# Mutating a minibinder against a Nocardia resolvase-like protein

The starting design was a 70-residue minibinder directed at a resolvase-like protein from Nocardia. Nothing was tested at the bench: all structures and effects on binding are model predictions.

Target sequence: MNKQISKPAGAHWFTRTPADIGFAHRRKRRRTVVKTAIGYVRTDLAGPSRPRYETLIRTTAVDLGYELLGTLVLAATPLTRLQFLATELAADVVLCPTFEHLEGQVPTGLLTVTDVIVLDPFTTYSRRNPQLLV

Starting binder: QEKLIEKLIKRLKKFFKKFSGKQERFFRAVLRHFLSSNGSDSDEDFEIYLPSRGRYSEKPEPFRIRIRRQ

The binder's second helix laid F26, A29, V30 and F34 on a hydrophobic surface that included target I38, L69, L72, L74, L85 and L89. Its first strand paired with a target strand, E47 and Y49 making backbone hydrogen bonds to target V73 and T71. Salt bridges joined K22 to target E67, R32 to target E88 and E47 to target R50.

Each design was built on, and compared with, the best so far, called the baseline. Residues belong to the binder unless marked as the target's.

## Design 1: F34I, S37A, R55Y

These mutations reduced predicted affinity. I34 kept the phenylalanine's contacts with target L72, L74 and R81 but missed target L85, suggesting that the smaller side chain underfilled the site. Neither A37 nor Y55 made steady contact.

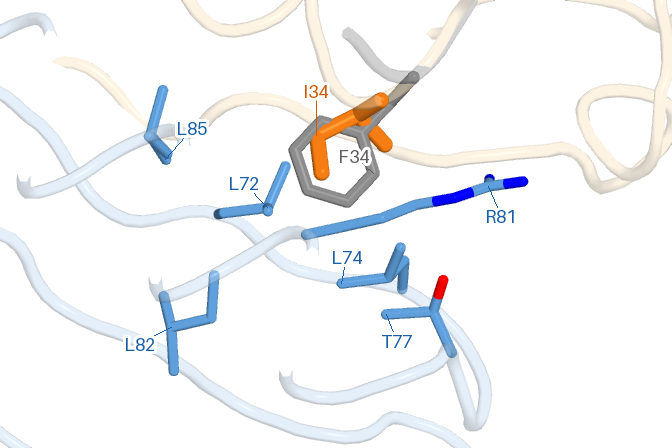
F34I beside target L72, L74, R81 and L85, with the old side chain gray, the new one orange and target residues blue. Throughout, dashed lines are the polar contacts of just the one model drawn; only those that persist from model to model count as bonds in the text.

## Design 2: F34L, D41G, E47Q

Modelled binding was diminished by this set. The binder shifted, and L34 only grazed the target. Uncharged Q47 gave up the salt bridge to target R50, hydrogen-bonded to target E54, and switched its backbone pairing from target V73 to T71. Position 41 stayed off the interface.

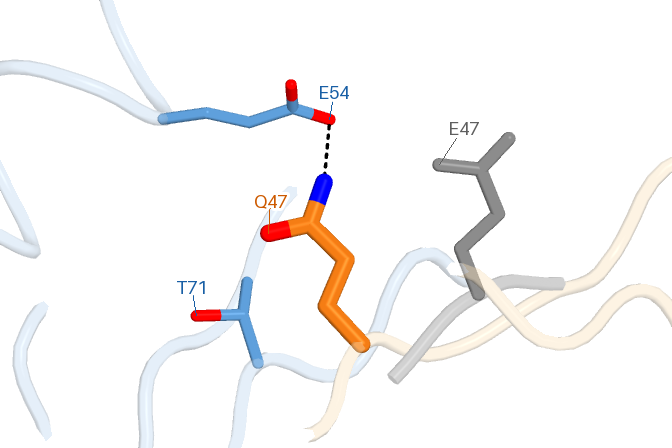
E47Q with target E54 and T71, the old binder overlaid on the new pose.

## Design 3: F26E, A29K, F34N

The predicted call here was much weaker binding, and no reliable pose emerged. Three nonpolar residues that had faced target leucines became charged or polar, probably making their burial costly.

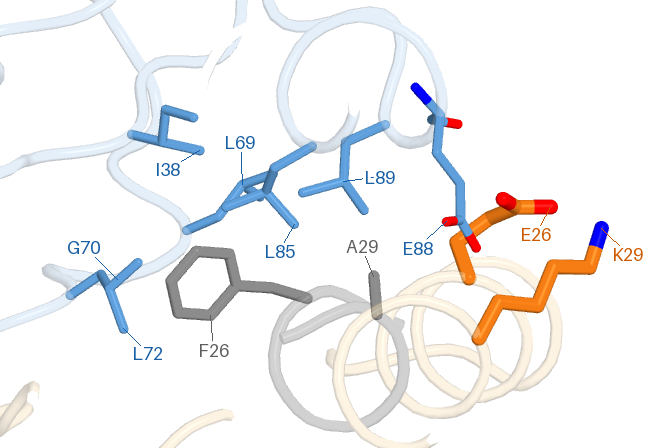
F26E and A29K overlaid on the earlier pose, near target I38, L69, E88 and L89.

## Design 4: Y49F, L50I, S57T

Against the baseline, this design likely lost on binding, according to the prediction. F49 retained the tyrosine's contacts, I50 lost a marginal touch on target L69 and G70, and T57 made no steady contact. These small differences left the decline unexplained.

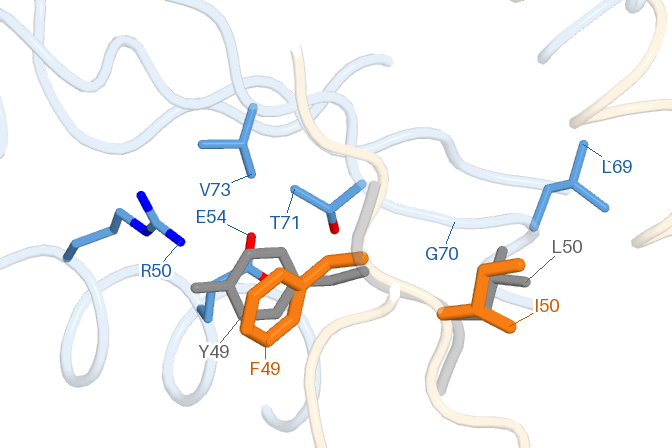
Y49F and L50I with target E54, L69, G70, T71 and V73.

## Design 5: E44R, I48V, L50F

Bearing these mutations, the binder was expected to bind less strongly. R44 still rested on target A75 despite the charge reversal, and positions 48 and 50 remained peripheral. F26 lost target T71 while V30 gained target L72, so no clear cause stood out.

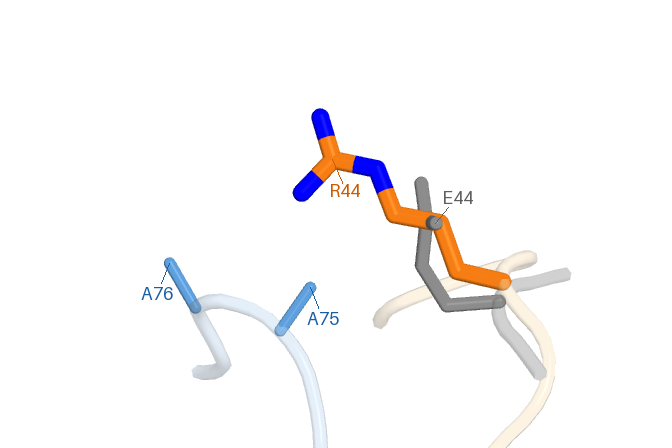
E44R beside target A75 and A76.

## Design 6: Q23N, A29V, Y49I

This combination was roughly neutral for predicted affinity, and the baseline stayed. N23 hydrogen-bonded to the backbone of target L68 and L69, while V29 and I49 kept their predecessors' partners. R32 and H33 lost their bonds to target E88, perhaps offsetting any gain.

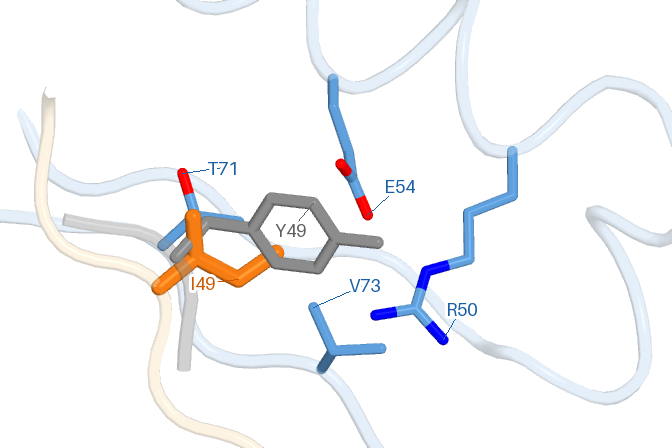
Y49I among target R50, E54, T71 and V73.

## Design 7: E47D, Y49V, E58G

Computed binding was enhanced, and this design became the baseline. In a shifted pose, the shorter D47 kept the salt bridge and backbone pairing while also packing against target R50. V49 held its backbone bond to target T71 with less side-chain contact; valine's preference for strands may have helped. G58 made no steady contact.

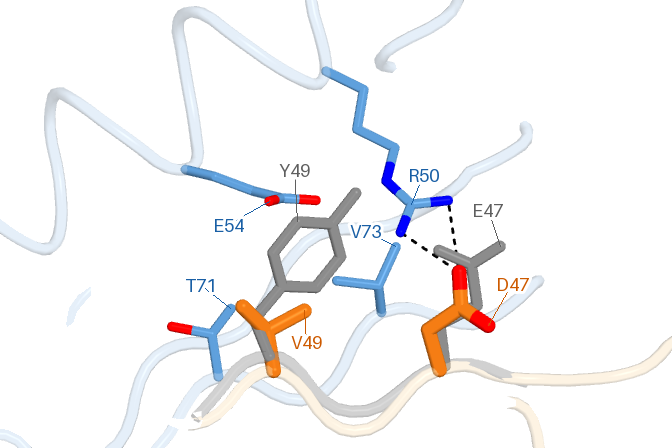
Y49V and E47D with target R50, E54, T71 and V73.

## Design 8: L4Q, S36E, P60Y

The prediction was again for improved binding, and all three mutations were carried forward. The binder moved, and E36 made a backbone hydrogen bond to target R81, which serine had only brushed. Q4 and Y60 had no steady target partners, though indirect contributions remained possible.

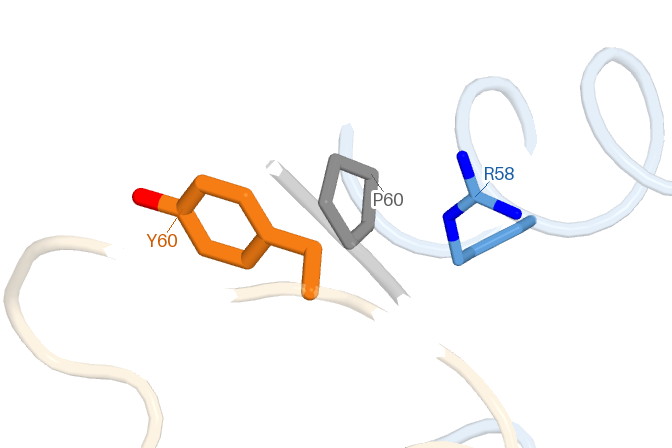
P60Y shown with target R58.

## Design 9: E36M, D47S, P51G

Relative to the baseline, this set was a likely loss in modelled binding. M36 no longer engaged target R81, S47 replaced the salt bridge to target R50 with a hydrogen bond, and G51 lost proline's packing on target L68 and L69. Any of these could have mattered.

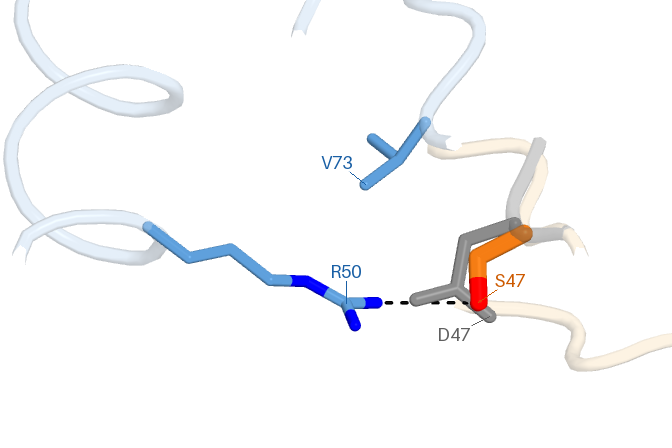
D47S with target R50 and V73, the old binder overlaid on the new pose.

## Design 10: K22N, F26E, G39A

With these mutations, the binder was predicted to bind far less strongly and could not be placed with confidence. N22 removed the charge that had paired with target E67, and E26 put a carboxylate where a ring had met target I38, L69 and L89, plausibly the greater penalty.

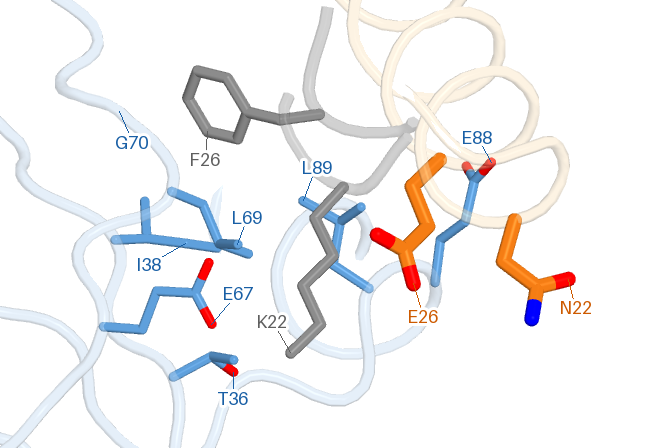
F26E and K22N overlaid on the earlier pose, near target I38, E67, L69 and L89.

## Design 11: F34Y, F46N, I48T

These mutations sharply reduced predicted affinity, leaving the pose uncertain. F34 and F46 had both covered target L72 and L74. Adding a hydroxyl to one and replacing the other with an amide, alongside the more polar T48, probably spoiled that hydrophobic cluster.

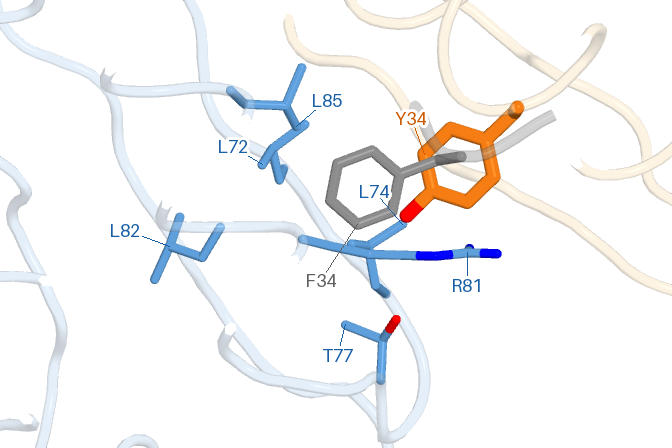
F34Y among target L72, L74, R81 and L85.

## Design 12: R32P, E36I, E44R

Modelled binding was greatly diminished, with no dependable complex. P32 removed the side chain that had bridged to target E88 and may have distorted the interface helix, since proline lacks a backbone NH. I36 and R44 also removed two negative charges.

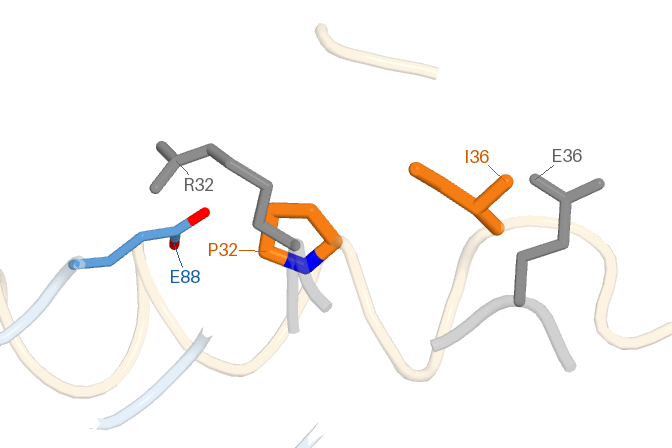
R32P and E36I with target E88.

## Design 13: K18F, A29V, H33E

The computed call was improved binding, making this the new baseline. E33 added a salt bridge to target R81 while keeping histidine's backbone bond there and its packing on target F84. V29 reached target L85, and F18 made no steady contact.

In the shifted pose, S20 and Q23 gained hydrogen bonds, while K22 and R32 lost their salt bridges. Because A29V had also appeared in a neutral design, the new charge pair was an attractive but unproven explanation.

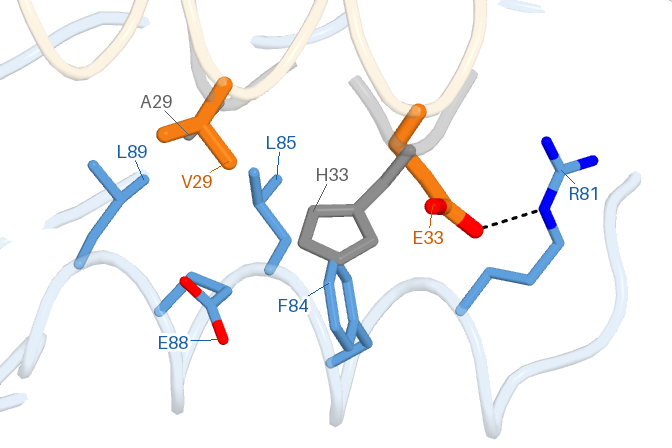
H33E and A29V with target R81, F84, L85, E88 and L89.

## Design 14: F34I, I48V, L50F

This design was predicted to fall behind the baseline. F34 had spanned target L72, L74, T77 and R81, but I34 held only target L72, again suggesting too little bulk. V48 and F50 remained at the margin.

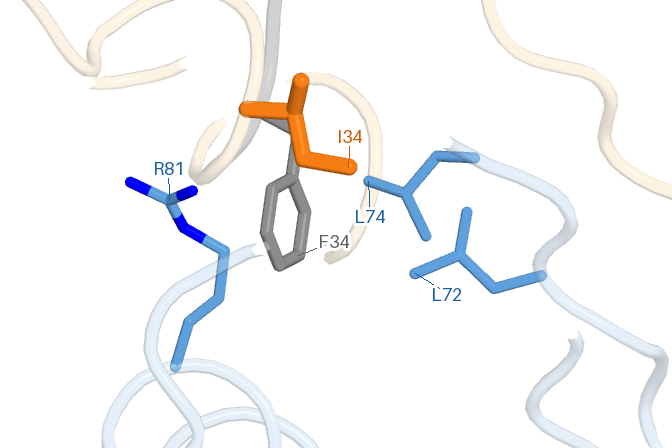
F34I with target L72, L74 and R81, the old binder overlaid on the new pose.

## Design 15: Q1S, Y56F, Y60A

Carrying these mutations, the binder was expected to bind more weakly. None of the three positions had steady target contact before or after. D41 lost its bonds to target T77 and R81, hinting at an indirect effect.

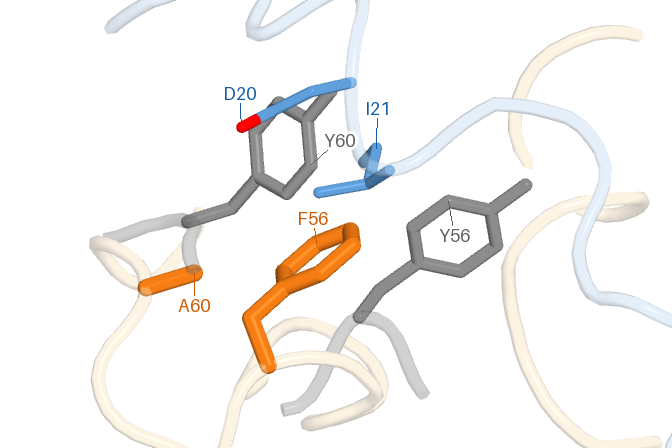
Y56F and Y60A with target D20 and I21, the old binder overlaid on the new pose.

## Design 16: N38L, L50F, I65V

This trio greatly reduced predicted affinity. Positions 38 and 50 merely skimmed the target, and position 65 stayed clear. S20, V29 and D41 each lost a contact while K22 and E33 each gained one, which hardly accounted for so large a drop.

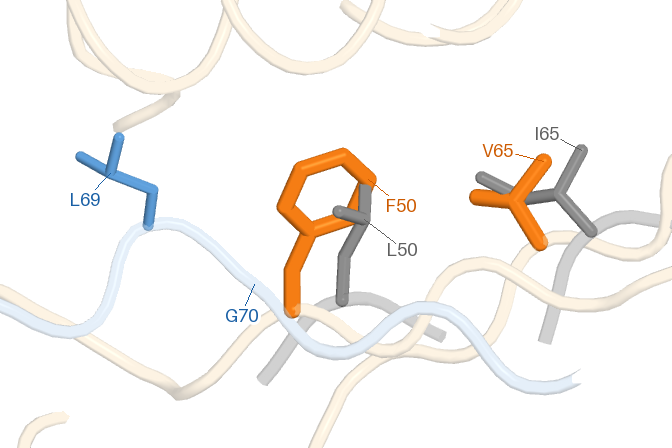
L50F and I65V shown with target L69 and G70.

## Design 17: F26K, S40I, S42L

Computed binding was severely diminished, and no trustworthy pose was found. The two serines had made only glancing contact, whereas F26 had sat against target I38, L69 and L89. Lysine, like glutamate earlier, probably suited that nonpolar site poorly.

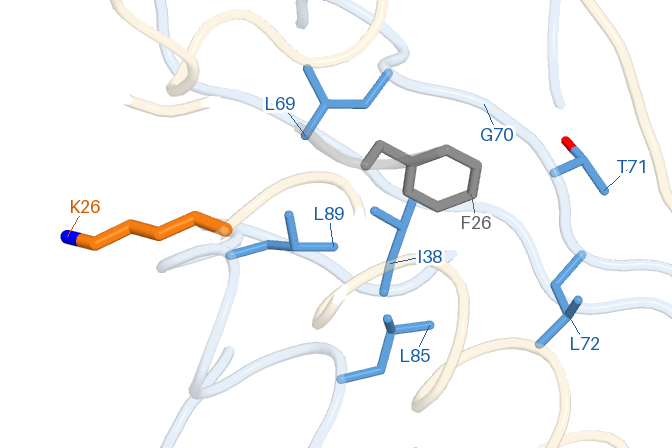
F26K overlaid on the earlier pose, near target I38, L69, T71 and L89.

## The final design

Design 13 was the best overall, with a confidently modelled interface and far better predicted binding than the start. It carried L4Q, K18F, A29V, H33E, S36E, E47D, Y49V, E58G and P60Y.

Final binder: QEKQIEKLIKRLKKFFKFFSGKQERFFRVVLREFLESNGSDSDEDFDIVLPSRGRYSGKYEPFRIRIRRQ

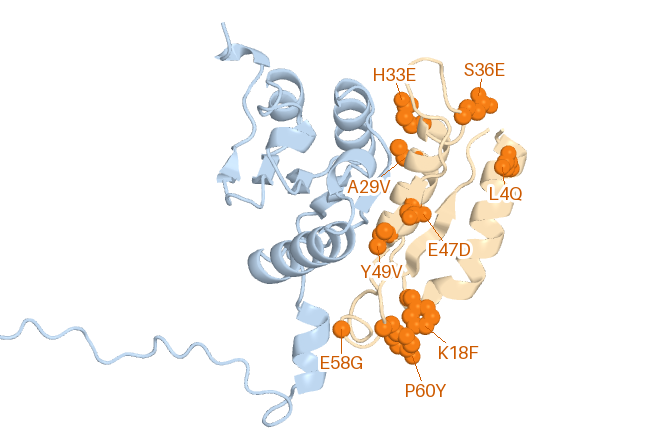
The final complex, with the target pale blue, the binder pale orange and side chains that differ from the start as orange spheres.

## What this target wants from a binder

Mutations always came in threes, so single-position preferences are inferences. The predictions favor a hydrophobic core: F26 against target I38, L69 and L89, V29 and V30 over target L85, and F34 and F46 on target L72 and L74. Every design that replaced one of these phenylalanines fared worse, even when the replacement was nonpolar.

They also favor backbone pairing from positions 47 and 49 to target V73 and T71, where tyrosine's bulk at 49 appeared dispensable. Acidic side chains suit the target's arginines, with D47 meeting target R50, and E33 and D41 meeting target R81. At the rim, S20, Q23 and R25 supply polar contacts to target E67, L69 and E88, respectively.

The predictions argue against charge at 26, smaller or more polar residues at 34, loss of the acid at 47 and proline within the interface helix. Peripheral positions also deserve care: every design that changed L50 lost ground, although that residue scarcely met the target.